# Fitting a minibinder to a nucleotidyltransferase family protein

How can a binder cover a hydrophobic patch bordered by charges? This site, on a nucleotidyltransferase family protein from Acidobacteriaceae, sets methionine, leucine, valine and alanine beside arginine, lysine and glutamate. Burying the first group is generally favorable, while taking water from the second has a cost. All structures and outcomes here are computed rather than measured.

Target sequence: MSDCEQKARCAAIVLAAGASTRLGQPKQLLRLDGESLLRRTVRLAFEAGCSPVFAVLGFNAQRMQQELLVSGAKVVVNPNWRSGMGSSLRCGISALMAEDPVPPKTMLLVCDQARLSGESLSELIRVNAQGRSLITASRYASRLGVPAIFDKQLYADLLKVEGDQGARSVIQRYLDQTTTVEFHDGIIDIDTPDDLIDLGVNS

Starting binder, 78 residues: MEERIKKIIRELLDEDVEKVELKAILSEDGNPGMFEAITKNGDKIKVFVFVKDLEDGSKEITFIVVKGNEVREKRVRV

Structure prediction before any mutation:
Amino acid sequence: MSDCEQKARCAAIVLAAGASTRLGQPKQLLRLDGESLLRRTVRLAFEAGCSPVFAVLGFNAQRMQQELLVSGAKVVVNPNWRSGMGSSLRCGISALMAEDPVPPKTMLLVCDQARLSGESLSELIRVNAQGRSLITASRYASRLGVPAIFDKQLYADLLKVEGDQGARSVIQRYLDQTTTVEFHDGIIDIDTPDDLIDLGVNS
Amino acid sequence: MEERIKKIIRELLDEDVEKVELKAILSEDGNPGMFEAITKNGDKIKVFVFVKDLEDGSKEITFIVVKGNEVREKRVRV
Repeated sequence: MSDCEQKARCAAIVLAAGASTRLGQPKQLLRLDGESLLRRTVRLAFEAGCSPVFAVLGFNAQRMQQELLVSGAKVVVNPNWRSGMGSSLRCGISALMAEDPVPPKTMLLVCDQARLSGESLSELIRVNAQGRSLITASRYASRLGVPAIFDKQLYADLLKVEGDQGARSVIQRYLDQTTTVEFHDGIIDIDTPDDLIDLGVNS
Repeated sequence: MEERIKKIIRELLDEDVEKVELKAILSEDGNPGMFEAITKNGDKIKVFVFVKDLEDGSKEITFIVVKGNEVREKRVRV
């Protein structure tokens, strides 16, 4: 196996199709330091070295697309976003698998983790590159989740996710082939107006 | 399967398909199959096909059709 294959490109899929709102705004459009959470998450993925970066949109997709202008992201609109996270994940993975060549691995991200950092994503990539696990997942408290890196061998499994299930169902199936990276701030979510104030997020 | 894929692509993308080729089977259970369709204009469309046997003996086929960044999904029962 060549050295180039061991340093293989990591794509990213930002799952941003949902209709959750805070402060009268879709969660994706809330701002941190003048930047929407959606655009911030895409930027962080690029800064960590992910390429290509897909953004899966659904709810209010035309408005969300405007947010991503000149971002470099490949926008994929899921018209079936109401069917749940599974349909959005399938949408993103199928777009990824239509690349030529197909990226050998991909990171999955959501944009509602306001404390996500470029350092956290870079660490995930570094740990993934050093091992041979099929999944490198974030651990926050006693849970595993995104951001997480999936090997190409698991794309078919990700294409089979149904309903409201997300990537966590695949992580659970492959626990014995999952390496974890601590992400203490990953448990911090935006749920109430007070959470937004505490995090400095505004509309 | 080729004719089903052509019909689905016409329905979802309004594209006329010249030919369809099976490119890969992506897992040990035979699902999904990955096909490539070539339109009359020479454009390439990726299609992922899942076949699920239902308890009543019928089948559910899921098509995921990808052209560029446009992705559409449809399920049919046969």

Mutations are always in the binder. Each candidate is made from and compared with the current lead, initially the starting design.

## Candidate 1

Binder Phe48, on strand 3, rests against target Ser94, Met97 and Leu159, while binder Pro32 and Asn69 only graze the site. What follows from changing proline 32 to valine, phenylalanine 48 to alanine and asparagine 69 to histidine?

Prediction: Modelled binding is much weaker, with no reliable bound structure. Removing the ring plausibly leaves a cavity, though that mutation is not isolated.

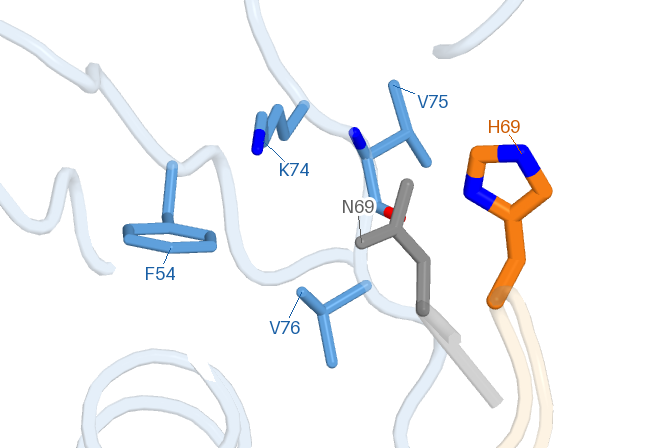
Asparagine 69 to histidine (old side chain gray, new orange) beside target Phe54, Lys74, Val75 and Val76 (blue). Each close-up shows one of several predicted models, with close polar atoms joined by dashes; the text follows the consensus of the predictions, so the two can differ.

## Candidate 2

Binder Ile64 contacts target Arg90, and binder Arg75, also near Arg90, forms a salt bridge with target Glu162. What about phenylalanine 48 to tryptophan, isoleucine 64 to tyrosine and arginine 75 to tyrosine?

Prediction: Computed affinity falls sharply, and the binder's placement is uncertain. Larger side chains may crowd the interface, and tyrosine cannot replace the charge.

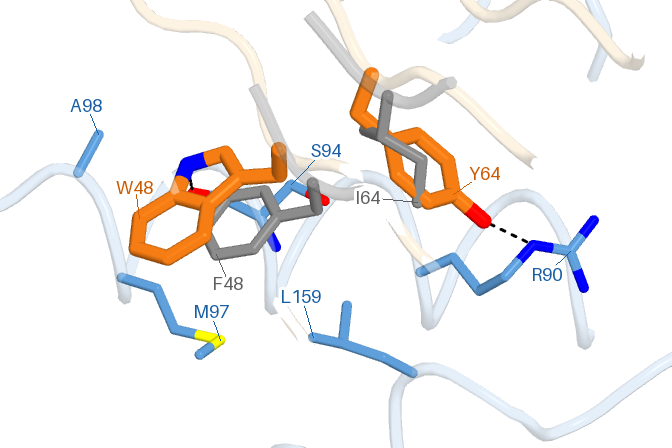
Phenylalanine 48 to tryptophan and isoleucine 64 to tyrosine, near target Arg90, Ser94 and Met97.

## Candidate 3

On strand 5, binder Val71 nestles against target Val76, Cys91 and Ala95, and binder Arg72 brushes target Pro79. How do phenylalanine 48 to methionine, valine 71 to threonine and arginine 72 to tyrosine fare?

Prediction: This candidate is far less likely to bind, by the model, and yields no dependable contacts. Threonine's hydroxyl may be poorly suited to that nonpolar patch.

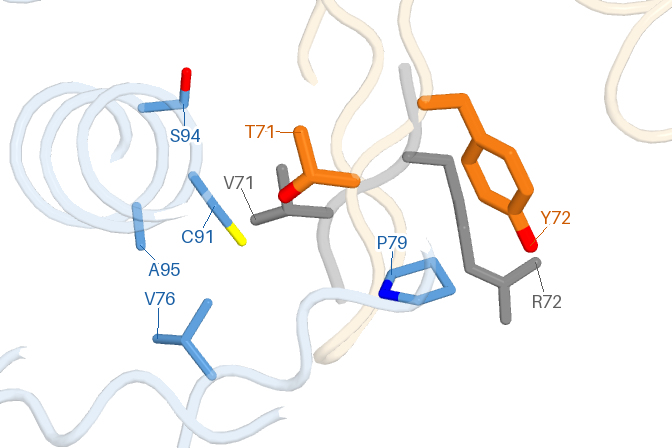
Valine 71 to threonine and arginine 72 to tyrosine, near target Val76, Pro79 and Cys91.

## Candidate 4

Binder Asp29, in a loop, pairs with target Lys160, and binder Phe50 lies against target Leu159 and Lys160. What comes of aspartate 29 to glycine, proline 32 to valine and phenylalanine 50 to methionine?

Prediction: The candidate is predicted to bind more tightly and becomes the current lead. Binder Met50 keeps the contact with target Leu159, but binder Phe48 loses it. The loop's salt bridge and hydrogen bonds to target Lys160 also disappear, so contacts do not explain the gain.

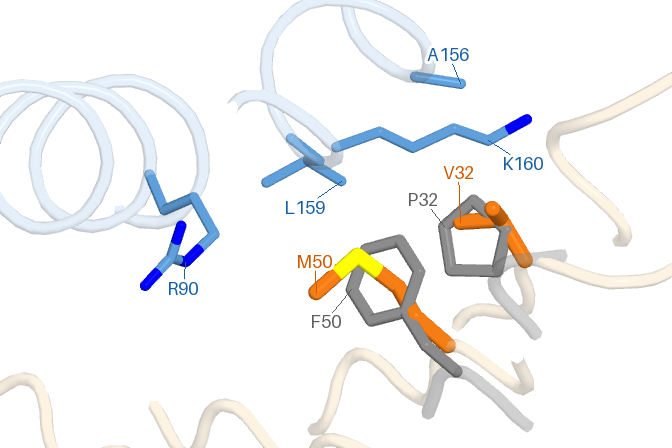
Phenylalanine 50 to methionine and proline 32 to valine, near target Ala156, Leu159 and Lys160.

## Candidate 5

Binder Met50 touches target Leu159, whereas binder Glu28 and Asp43 have no lasting target contacts. What do glutamate 28 to glycine, aspartate 43 to asparagine and methionine 50 to phenylalanine do?

Prediction: Computed affinity is about unchanged, and the current lead stays. Binder Phe50 and the Gly29 backbone engage target Lys160, and nearby packing increases, without evident net benefit.

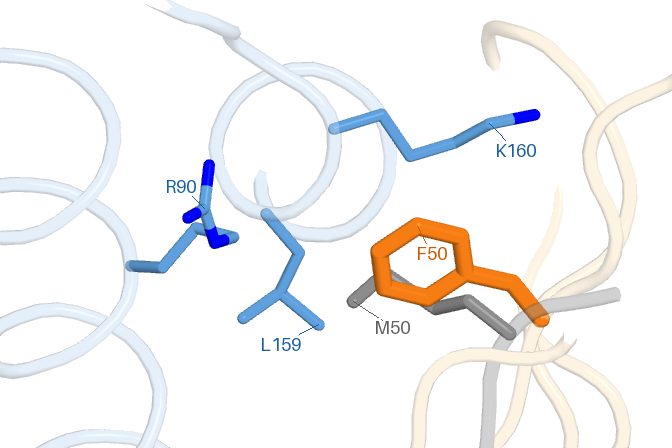
Methionine 50 to phenylalanine, near target Arg90, Leu159 and Lys160.

## Candidate 6

Binder Lys46 leans on target Ala98, while binder Ile64 and Arg75 meet target Arg90 and Glu162. What happens with lysine 46 to glutamine, isoleucine 64 to alanine and arginine 75 to leucine?

Prediction: Binding is expected to be much weaker, and no convincing complex emerges. Reduced packing and a missing salt bridge could both contribute.

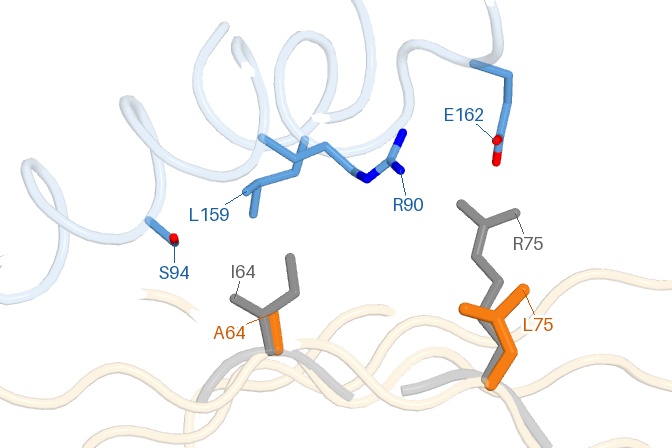
Isoleucine 64 to alanine and arginine 75 to leucine, overlaid on the earlier pose near target Arg90 and Glu162.

## Candidate 7

Binder Met50 meets target Leu159, binder Arg72 skims target Pro79, and binder Arg75 pairs with target Glu162. How do methionine 50 to phenylalanine, arginine 72 to glutamine and arginine 75 to lysine compare?

Prediction: Modelled affinity is far lower. Binder Lys75 keeps the salt bridge, and binder Phe50 and Gly29 engage target Lys160, leaving the drop unexplained.

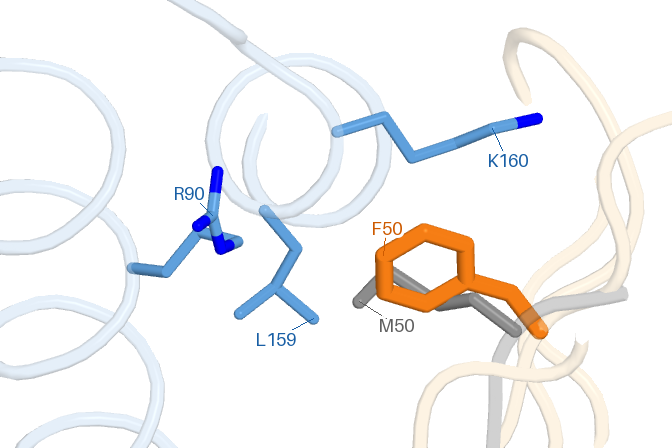
Methionine 50 to phenylalanine, beside target Arg90, Leu159 and Lys160.

## Candidate 8

Binder Glu73 and Arg75 pair with target Arg90 and Glu162 respectively, and binder Asn31 grazes target Lys160. What results from asparagine 31 to isoleucine, glutamate 73 to glycine and arginine 75 to asparagine?

Prediction: Expected affinity decreases greatly, with no trustworthy placement. Losing both charges is a likely cause, and glycine may also loosen strand 5.

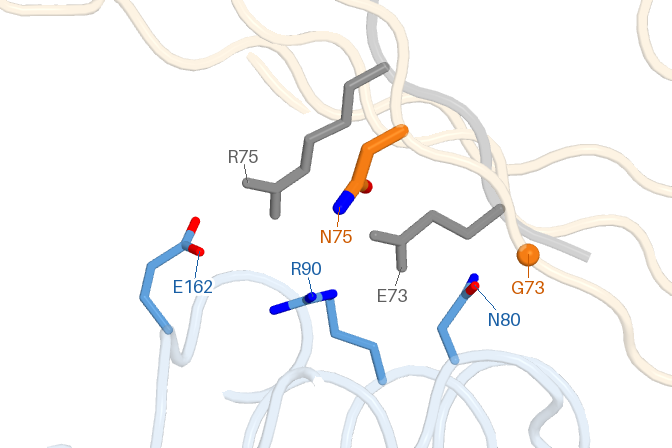
Glutamate 73 to glycine and arginine 75 to asparagine, near target Asn80, Arg90 and Glu162.

## Candidate 9

Binder Asn69 hydrogen-bonds to the backbone of target Val75, while binder Val71 covers target Val76 and Cys91 and binder Glu73 pairs with target Arg90. What about asparagine 69 to threonine, valine 71 to alanine and glutamate 73 to proline?

Prediction: The model makes binding much less likely and leaves the geometry unsettled. Alanine probably underfills the patch, while proline removes a charge and may distort the strand.

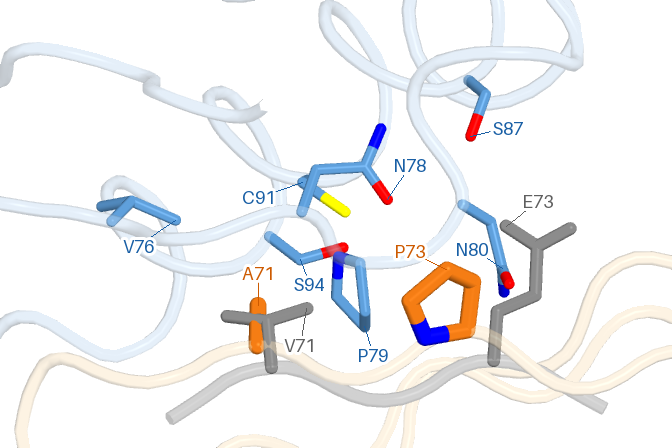
Valine 71 to alanine and glutamate 73 to proline, near target Val76, Asn80 and Cys91.

## Candidate 10

Binder Leu26 and Lys46 contact target Met97 and Ala98 respectively, and binder Arg72 just reaches target Pro79. How do leucine 26 to phenylalanine, lysine 46 to arginine and arginine 72 to tyrosine fare?

Prediction: Computed binding is far weaker. Binder Phe26 and Arg46 keep those partners, but binder Val66 loses target Ala98 and binder Val71 loses target Val76. These losses may outweigh contacts gained elsewhere.

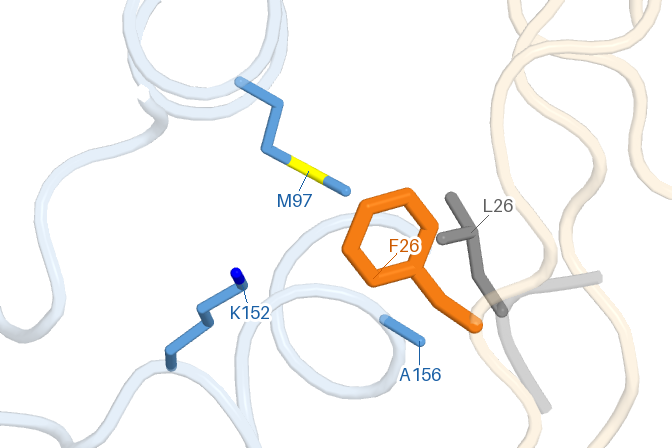
Leucine 26 to phenylalanine, near target Met97, Lys152 and Ala156.

## Candidate 11

Binder Asn31 and Arg72 touch the target lightly, while binder Arg75 bridges to target Glu162. What follows from asparagine 31 to threonine, arginine 72 to histidine and arginine 75 to asparagine?

Prediction: The candidate is predicted to bind much more weakly. Binder Thr31 hydrogen-bonds to target Lys160 and binder Lys52 takes over target Glu162, but binder His72 and Asn75 lack steady partners. The new bonds apparently cannot replace the arginines.

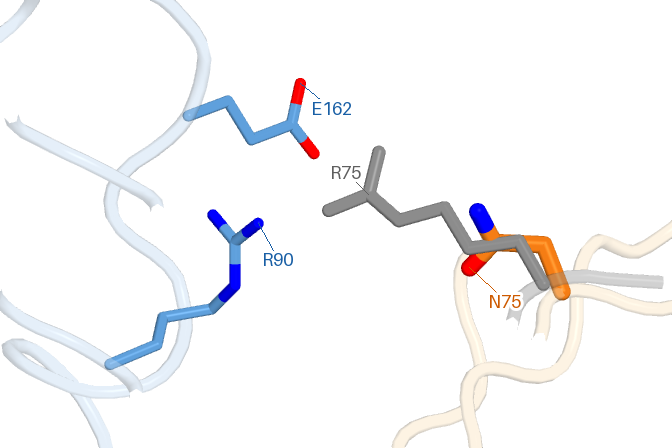
Arginine 75 to asparagine, near target Arg90 and Glu162.

## Candidate 12

Binder Leu22 and Gly33, on strands 1 and 2, make no persistent target contact, and binder Met50 meets target Leu159. What do leucine 22 to phenylalanine, glycine 33 to glutamine and methionine 50 to phenylalanine do?

Prediction: Computed affinity increases, making this the current lead. Binder Phe50 spans target Leu159 and Lys160, binder Phe48 regains target Leu159, and binder Val71 regains target Ala95, although binder Leu26 leaves target Met97. Restoring Phe50 brought no gain in candidates 5 and 7, so binder Phe22 or Gln33, neither in steady contact, may help by supporting the sheet.

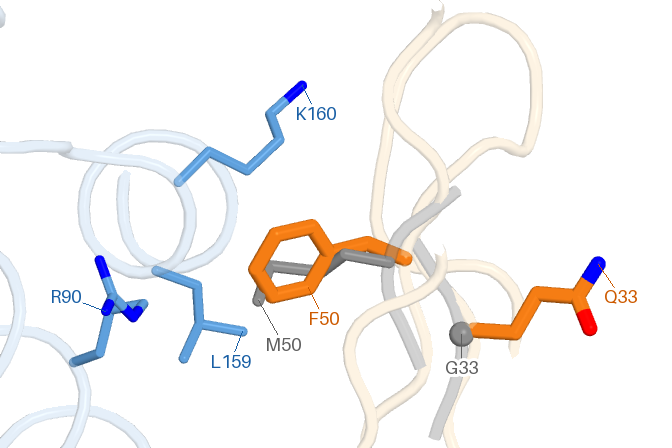
Methionine 50 to phenylalanine and glycine 33 to glutamine, with target Arg90, Leu159 and Lys160.

## Candidate 13

Binder Glu73 pairs with target Arg90, while binder Asn31 and Lys52 brush target Lys160 and Glu162 respectively. What comes of asparagine 31 to aspartate, lysine 52 to arginine and glutamate 73 to valine?

Prediction: Modelled binding is much weaker, without a reliable complex. Valine suits strands, so the missing salt bridge seems a likelier cause than backbone distortion.

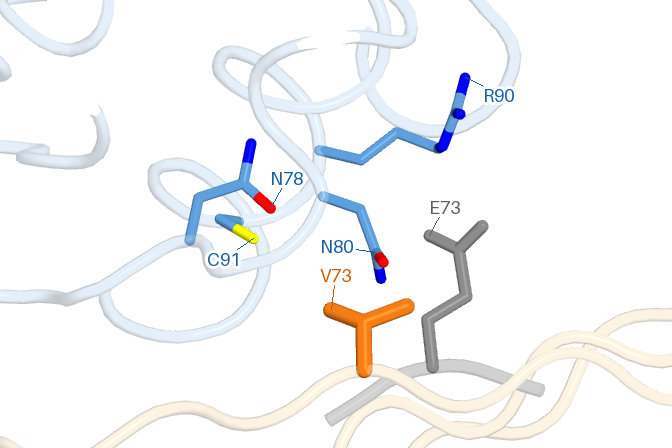
Glutamate 73 to valine, near target Asn78, Asn80, Arg90 and Cys91.

## Candidate 14

Binder Phe48 covers target Ser94, Met97 and Leu159, binder Arg72 skims target Val77 and Pro79, and binder Arg75 holds target Glu162. What about phenylalanine 48 to methionine, arginine 72 to tyrosine and arginine 75 to tryptophan?

Prediction: Expected affinity is far lower. Binder Met48 misses target Leu159, and neither new aromatic residue finds a steady partner. Lost packing and charge pairing probably both matter.

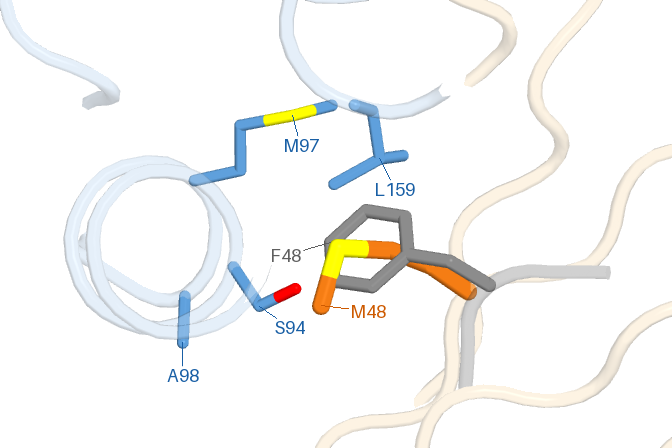
Phenylalanine 48 to methionine, near target Ser94, Met97, Ala98 and Leu159.

## Candidate 15

Binder Val32 sits against target Ala156 and Lys160, binder Ile64 meets target Arg90, and binder Arg72 remains peripheral. How do valine 32 to histidine, isoleucine 64 to threonine and arginine 72 to asparagine fare?

Prediction: Binding is much less likely, by the model, and the arrangement is uncertain. More polar side chains may spoil the packing at positions 32 and 64.

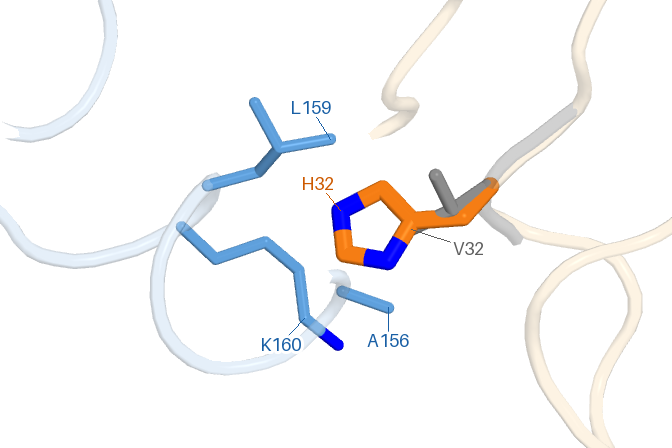
Valine 32 to histidine, overlaid on the earlier pose near target Ala156, Leu159 and Lys160.

## What this target wants

Candidate 12 is the best overall, with much stronger predicted binding than the start. It carries leucine 22 to phenylalanine, aspartate 29 to glycine, proline 32 to valine and glycine 33 to glutamine.

Final sequence: MEERIKKIIRELLDEDVEKVEFKAILSEGGNVQMFEAITKNGDKIKVFVFVKDLEDGSKEITFIVVKGNEVREKRVRV

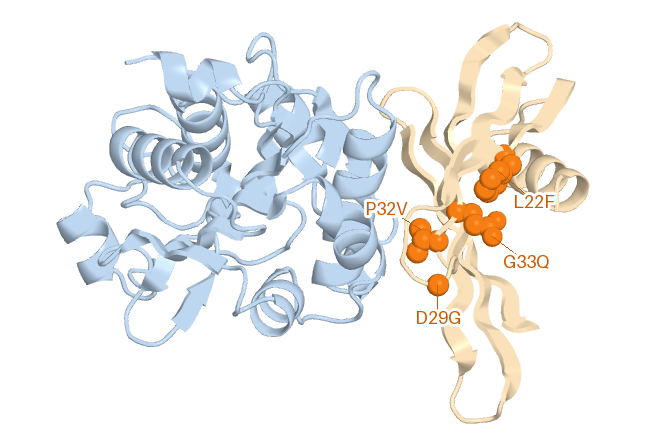
The final complex, target pale blue and binder pale orange, with side chains that differ from the start as orange spheres.

Mutations always came in groups, so individual preferences are inferences. The predictions favor a hydrophobic sheet face, with binder Phe48 over target Ser94, Met97 and Leu159, and phenylalanine or methionine beside it at position 50. Branched nonpolar binder residues Val32, Ile64, Val66 and Val71 extend that face. They also favor complementary charges: binder Glu73 for target Arg90, and binder Arg75 for target Glu162. The loop's salt bridge to target Lys160 appears dispensable.

The predictions argue against resizing binder Phe48, putting small or polar residues at positions 64 and 71, or replacing Glu73 or Arg75. Binder Arg72 also deserves caution: despite its faint contact, every candidate replacing it has much lower predicted affinity.